# Side-chain replacements in a minibinder against a bacterial N-acetyltransferase

Target, bacterial [ribosomal protein bS18]-alanine N-acetyltransferase: MLPEHLDEVLKIEEVSFPSPWKKQTYLNELLFNNFAHYFVCMLKGSVIGYMGMWIVIDEGHITTIAVAPEYRGKRIAEKMLNFAADYAKKWGAVKLVLEVRVSNLSAQKLYRRMGFKNIGIRKEYYSDSREDAIVMLKPIGNIDEEN

Starting binder, 72 residues: MRPEDVLRALERGELTYGQSLERLDAHERAVRRALARARRPSPRLRRALREVRAAIAQVMDQARRDEGLFRA

Predicted structure:
Amino acid sequence: MLPEHLDEVLKIEEVSFPSPWKKQTYLNELLFNNFAHYFVCMLKGSVIGYMGMWIVIDEGHITTIAVAPEYRGKRIAEKMLNFAADYAKKWGAVKLVLEVRVSNLSAQKLYRRMGFKNIGIRKEYYSDSREDAIVMLKPIGNIDEEN
Amino acid sequence: MRPEDVLRALERGELTYGQSLERLDAHERAVRRALARARRPSPRLRRALREVRAAIAQVMDQARRDEGLFRA
Repeated sequence: MLPEHLDEVLKIEEVSFPSPWKKQTYLNELLFNNFAHYFVCMLKGSVIGYMGMWIVIDEGHITTIAVAPEYRGKRIAEKMLNFAADYAKKWGAVKLVLEVRVSNLSAQKLYRRMGFKNIGIRKEYYSDSREDAIVMLKPIGNIDEEN
Repeated sequence: MRPEDVLRALERGELTYGQSLERLDAHERAVRRALARARRPSPRLRRALREVRAAIAQVMDQARRDEGLFRA
């Protein structure tokens, strides 16, 4: 993801989340956070999806994932998650971690299909609704490190 | 810089989450390298490793609650 993608990213953002991020949030992540990695999925020169994560020590922490409405149900999110797993592995990550709303059953089903497992709950995690988050983990490498 | 000094600086707004993680990650690597070079078990170095990793986890927890960046 580059700053020139942000106008298209923000169009998807506005229709994907109840509290959309602003351009400055993306700029801060892209320009001032060396642990943050953001990606766009492109089709015929257009942004059709995006995702981000922080890679810290041996963990990839997924921040956001979205697909343009007209491209939903076409396995674009699955392709982006597979790309992120391979990328995080190259950076030395052995697992991916994410938070998802307890009410978001379709996302939970996707994440389980992609090899994520429920490992816990963060109570009242989402500030807009005070909804709990399910914490999910996907192994992507050898976790048995003694160093 | 000790993990507690980094956390204090973050609390005072003197460091960003990214800047805090840079310092803690560098410290964690230095402690891991010292453990790998040690010819004997070192309880002090193992404690130092646990402490810096706990500080990293605390920064990540704080980032999750303050910025709403972790919303997958």

The site centred on target strands carrying Trp54, Val56, His61, Thr63 and Glu99, bordered by loops bearing Trp21, Phe35 and Ile57. The binder's second helix lay against target Phe35, and its third crossed target Trp54. Its tail, Leu69 to Ala72, ran past target Trp21 and formed backbone hydrogen bonds with the strands.

All structures and effects on binding were computed, not measured, with each outcome reflecting how a structure prediction model rated the interface. Every candidate was made by replacements in the current lead, the best binder so far, and compared with it.

## The tail and the flanking helices

The first candidate, E4R, I56S, R71K and A72V, was predicted to bind far more weakly than the start. Binder Arg71 had formed a salt bridge with target Glu13 and hydrogen bonds to Tyr26 and Thr64, while binder Ala72 had paired with the target backbone. Disturbing this tail was a plausible cause, but the candidate could not be placed reliably.

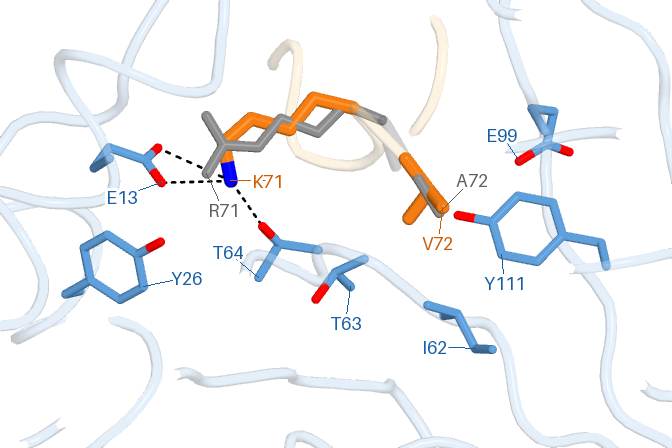
Binder replacements R71K and A72V, with old side chains in gray, new ones in orange and target residues, including Glu13, Thr63 and Glu99, in blue. Throughout, dashed lines are the polar contacts of just the one model drawn; some don't hold up in repeat predictions, and the text doesn't count them.

P3L, G18R and R23Y together gave a predicted gain and were carried forward. Binder Gly18 had only grazed target Phe35, whereas arginine reached target Phe32 and Asn33 and hydrogen-bonded to the Phe32 backbone. That longer reach probably helped, since binder positions 3 and 23 made no lasting contact, although no replacement was tested alone.

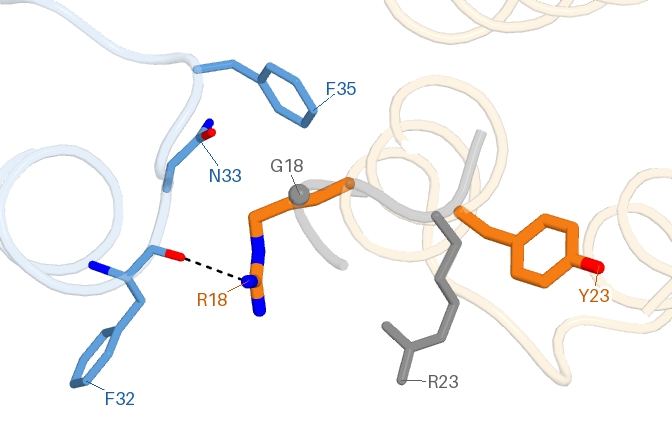
G18R and R23Y, shown with target Phe32, Asn33 and Phe35.

The pair R53W and D61A was inferior by the score. Alanine removed the salt bridge from binder Asp61 to target Arg122, and tryptophan lost the marginal contact of binder Arg53 with target Ile57. The missing charge pair seemed the likelier cost.

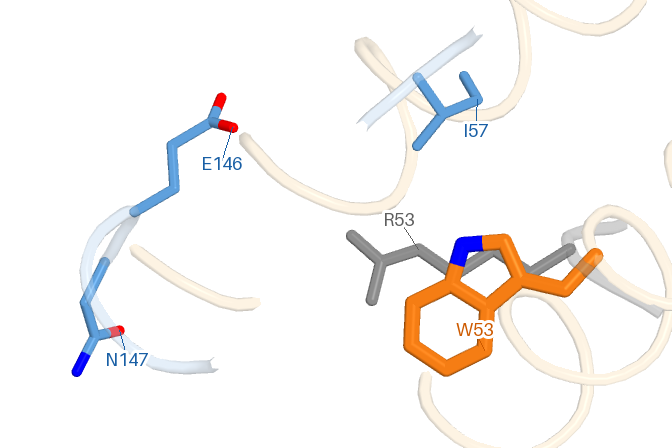
R53W, shown with target Ile57, Glu146 and Asn147.

Combining Q19E, L49R, D66E and R71K produced a large predicted loss. Binder Lys71 kept the salt bridge to target Glu13 and the aromatic packing, but lost arginine's hydrogen bonds to target Tyr26 and Thr64. Binder Ala72 also lost its backbone bond to target Glu99. New salt bridges, including binder Arg49 to target Asp144, did not compensate, suggesting that position 71 needed arginine's branched hydrogen-bonding group as well as its charge.

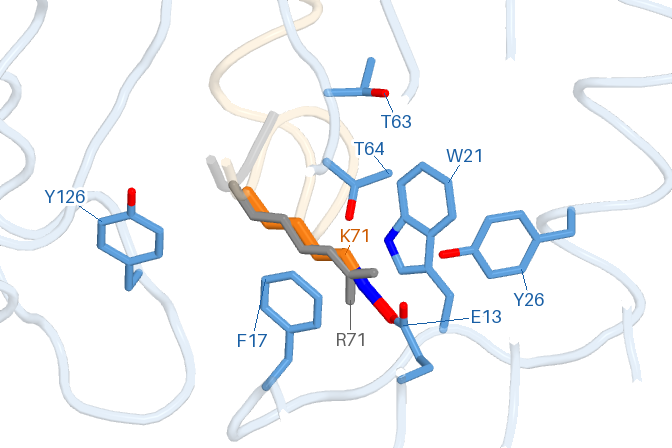
R71K among target Glu13, Phe17, Trp21, Tyr26 and Thr64.

## The surface around target Trp21, Trp54 and His61

R46W, L69R and F70I were predicted to be strongly deleterious together, and no dependable pose emerged. In the current lead, binder Leu69 had rested on target Trp21 and Trp54, and binder Phe70 on target Trp54, His61 and Thr63; binder Arg46 had no steady partner. Adding a charge and removing a ring probably spoiled this largely aromatic fit.

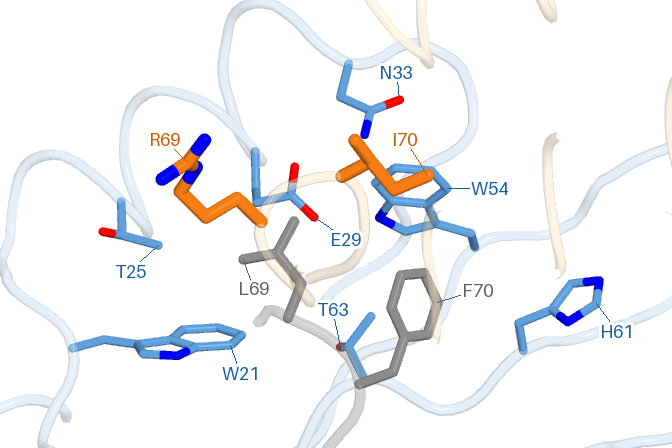
L69R and F70I laid onto the earlier pose, with target Trp21, Trp54 and His61.

With R64L and F70I, predicted binding was much weaker. Binder Arg64 had formed a salt bridge with target Glu99 and a hydrogen bond with His61, neither of which a leucine side chain could supply. The placement was uncertain, and this loss could not be separated from that of the binder's Phe70 ring.

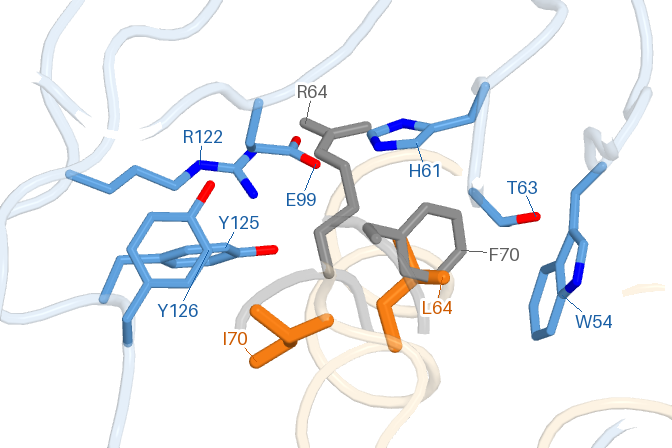
R64L and F70I, with target Trp54, His61 and Glu99.

Pairing R64L with L69A was far inferior by the score and gave no trustworthy pose. Binder Phe70 was retained here, but the polar group at position 64 was again missing, and alanine was probably too short to span target Trp21 and Trp54 as leucine had.

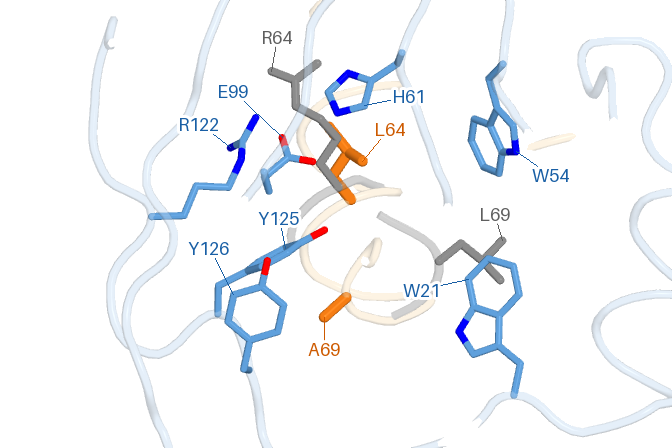
R64L and L69A, with target Trp21, Trp54 and Glu99.

The candidate bearing D25E, R64P, L69V and A72G showed a large predicted loss, with its position unresolved. Proline could have distorted the binder's third helix, and glycine could have loosened the tail's pairing with target Thr63 and Glu99. The other replacements altered side chains that had contacted target Phe35, Trp21 and Trp54, so several causes were possible.

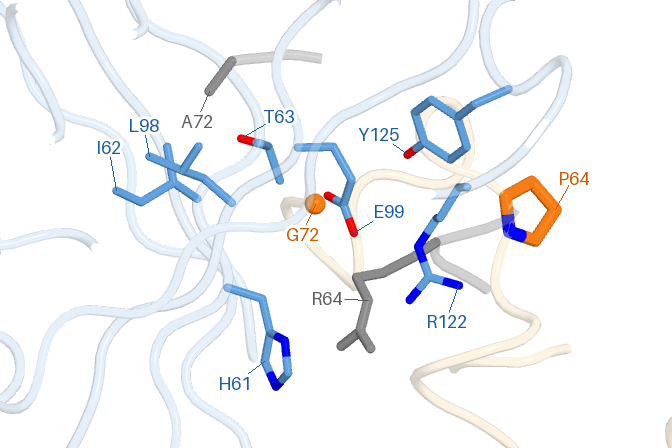
A72G and R64P laid onto the earlier pose, with target His61, Thr63 and Glu99.

L69Y, R71H and A72W were predicted to weaken binding greatly. No reliable complex was obtained, but histidine lacked the reach that arginine had used toward target Glu13. Tryptophan may also have been too bulky where binder Ala72 had fitted against target Ile62 and Leu98.

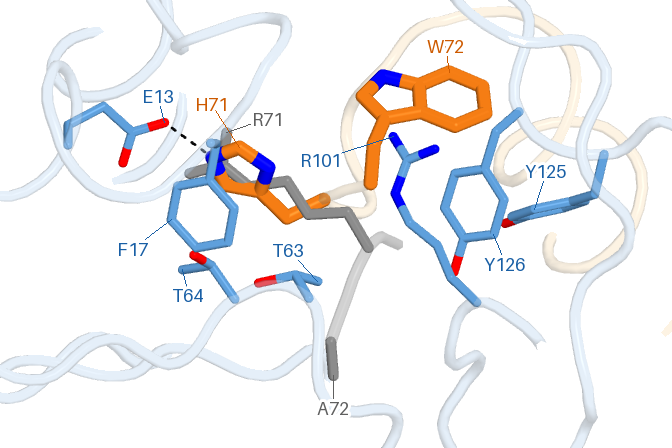
R71H and A72W, with target Glu13, Phe17, Thr63 and Tyr125.

The set L21A, R32T, D61L and L69K scored as markedly inferior and left the pose undefined. It shortened binder Leu21, which had lain on target Phe35 and Trp54, removed the acidic partner of target Arg122, and put a charge where leucine had met the target tryptophans. Any of these could have contributed.

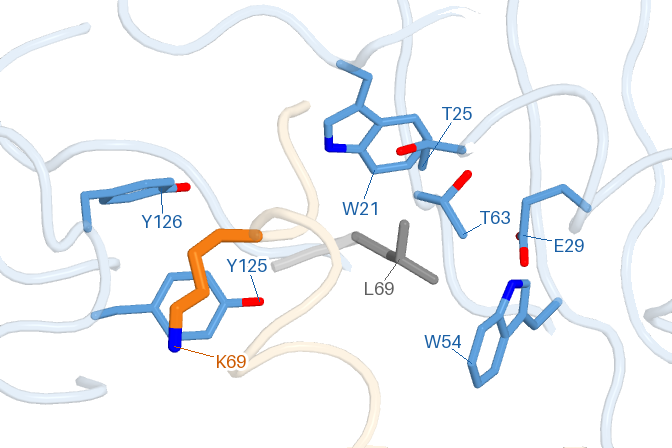
L69K, shown with target Trp21, Glu29 and Trp54.

For R18E, E22Y, D61Q and R71Y, the result was another large predicted loss without a credible placement. The binder gave up the arginines that had engaged target Phe32 and Glu13, along with the charge facing target Arg122. Tyrosine could in principle stack on aromatic neighbours, but could not replace the salt bridge of binder Arg71.

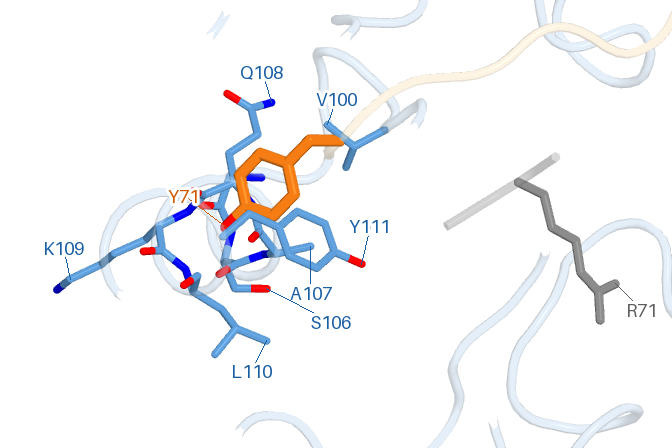
R71Y laid onto the earlier pose, with target Val100 and Leu105 through Tyr111.

A candidate with R53P, R64K, R71L and A72G was predicted to bind far more weakly, and its contacts could not be assigned. Leucine offered no polar group for target Glu13, Tyr26 or Thr64, while proline risked breaking the binder's third helix. Whether lysine alone could serve at binder position 64 remained unknown.

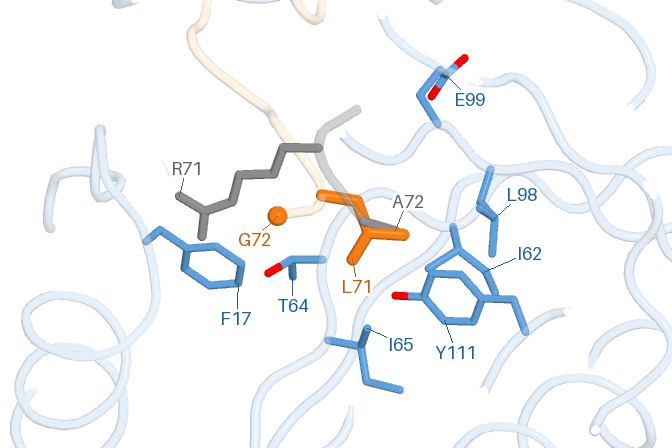
R71L and A72G, with target Phe17, Thr64, Glu99 and Tyr111.

## The patch at target Phe35, Val56 and Ile57, and the tail's tip

E28I with M60L was predicted to bind more tightly and became the current lead. Binder Ile28 lay against target Ile57 as glutamate had, but offered a nonpolar surface to a nonpolar partner. Binder Leu60 kept methionine's contacts with target Trp54 and His61 while losing Val56, and binder Arg32 gained a salt bridge to target Asp58. The better match at position 28 was a reasonable, though unisolated, explanation.

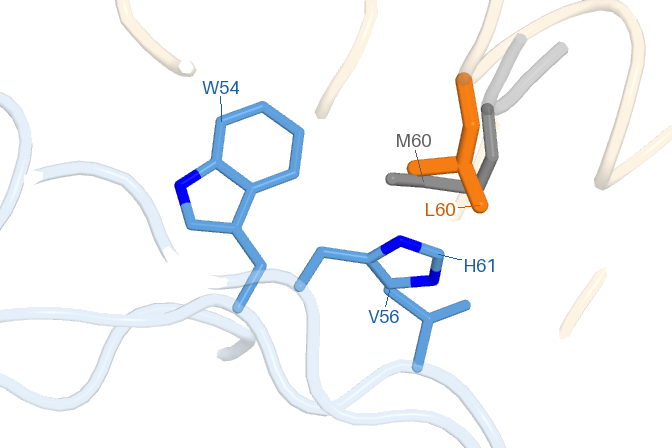
M60L beside target Trp54, Val56 and His61.

Together, E11R, E22R, A30R and A72G were predicted to be deleterious. Binder position 22 still touched target Phe35, and positions 11 and 30 stayed unengaged. Binder Gly72 kept its backbone bond to target Thr63 but lost those to Glu99 and Tyr111, as well as the packing on Ile62. Alanine's methyl group therefore appeared to help seat the tail.

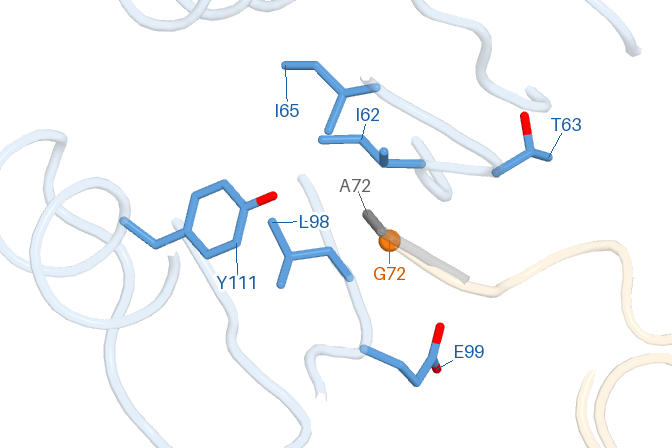
A72G, with target Ile62, Thr63, Glu99 and Tyr111.

The combination E22R, E51L, I56S and L60M was superior by the score and was carried forward, restoring methionine at position 60. The pose shifted: binder Ser56 settled against target Val56, which isoleucine had only brushed, binder Leu24 met target Phe35, and binder Asp25 hydrogen-bonded to target Asn34. Binder Met60 kept leucine's partners, position 22 left target Phe35, and binder Leu51 made no steady contact. The salt bridge from binder Arg32 to target Asp58 was lost. The smaller serine may have let the helices reseat, although it had also appeared in the first candidate, alongside an altered tail.

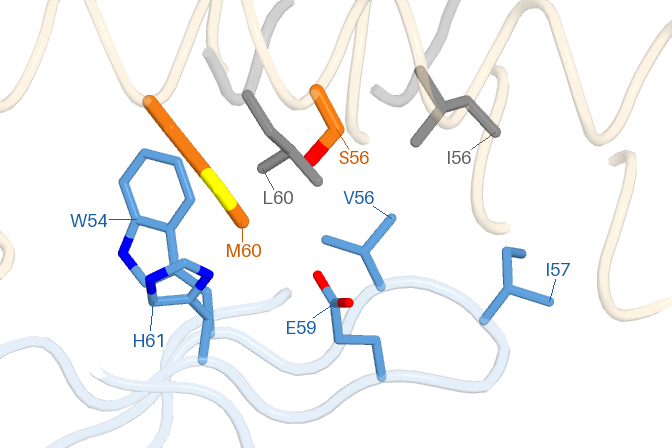
L60M and I56S, with target Trp54, Val56, Ile57 and His61.

Y23R, I28E and A72V brought a large predicted loss and no settled pose. In the current lead, binder Ile28 had packed against target Phe35 and Val56, and binder Ala72 against target Leu98 and Tyr111. A charge on the first patch or a branched side chain crowding the second could have accounted for the result.

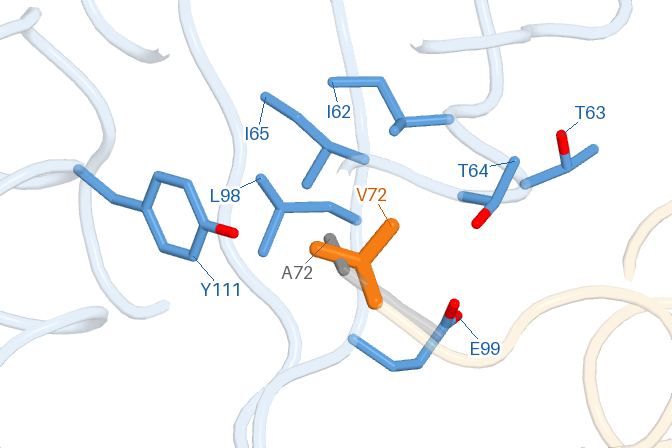
A72V, with target Ile62, Leu98, Glu99 and Tyr111.

E11Q and I28E were predicted to be severely deleterious as a pair, again without a reliable placement. Because binder position 11 had no lasting contact and the tail sequence was unchanged, this pointed more directly to position 28. Glutamate had been accommodated there at the start, but probably suited target Phe35 and Val56 poorly in the shifted pose.

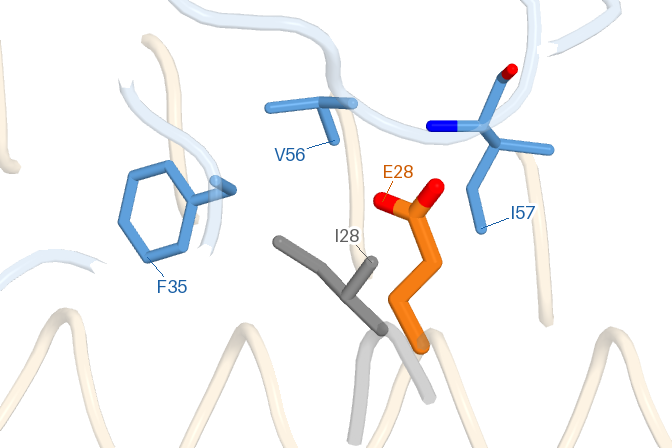
I28E laid onto the earlier pose, with target Phe35, Val56 and Ile57.

The candidate with L24A, R32D, L35V and R53V was far inferior by the score and could not be positioned with confidence. Binder Leu24 had contacted target Phe35, binder Arg32 had lain on target Trp91, and binder Arg53 had paired with target Asp58. Reduced packing and the lost salt bridge may have acted together.

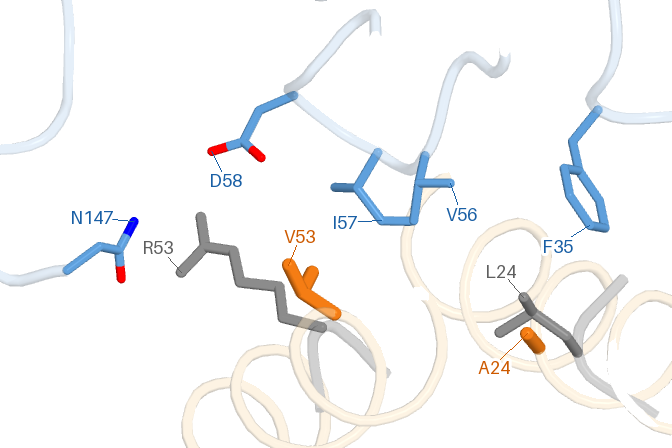
R53V and L24A laid onto the earlier pose, with target Phe35, Ile57 and Asp58.

## The interface as a whole

The best design arose from the E22R, E51L, I56S and L60M candidate and was predicted to bind far more tightly than the start. Its net replacements were P3L, G18R, E22R, R23Y, E28I, E51L and I56S.

Final binder: MRLEDVLRALERGELTYRQSLRYLDAHIRAVRRALARARRPSPRLRRALRLVRAASAQVMDQARRDEGLFRA

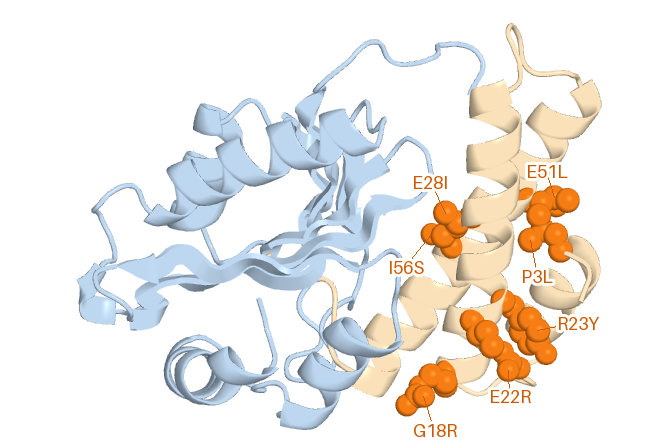
The final complex, with the target in pale blue, the binder in pale orange and side chains differing from the start as orange spheres.

The predictions favored an intact binder tail: nonpolar Leu69 against target Trp21 and Trp54, aromatic Phe70 against target Trp54 and His61, Arg71 reaching target Glu13, Tyr26 and Thr64, and small Ala72 pairing with the target backbone. On the helices, they favored nonpolar side chains at binder positions 21, 24, 28 and 60 over target Phe35, Trp54 and Val56, with a small residue at binder position 56 and arginine at 18. The preferred design also kept binder Arg53 and Asp61 opposite target Asp58 and Arg122, and binder Arg64, which ended against target Tyr125.

Because replacements came in groups, these preferences remained inferences. Within that limit, the predictions argued against proline in the binder's third helix, charge at position 69 or, in the final pose, 28, loss of Asp61, Arg64, Phe70 or Arg71, and either glycine or added bulk at position 72.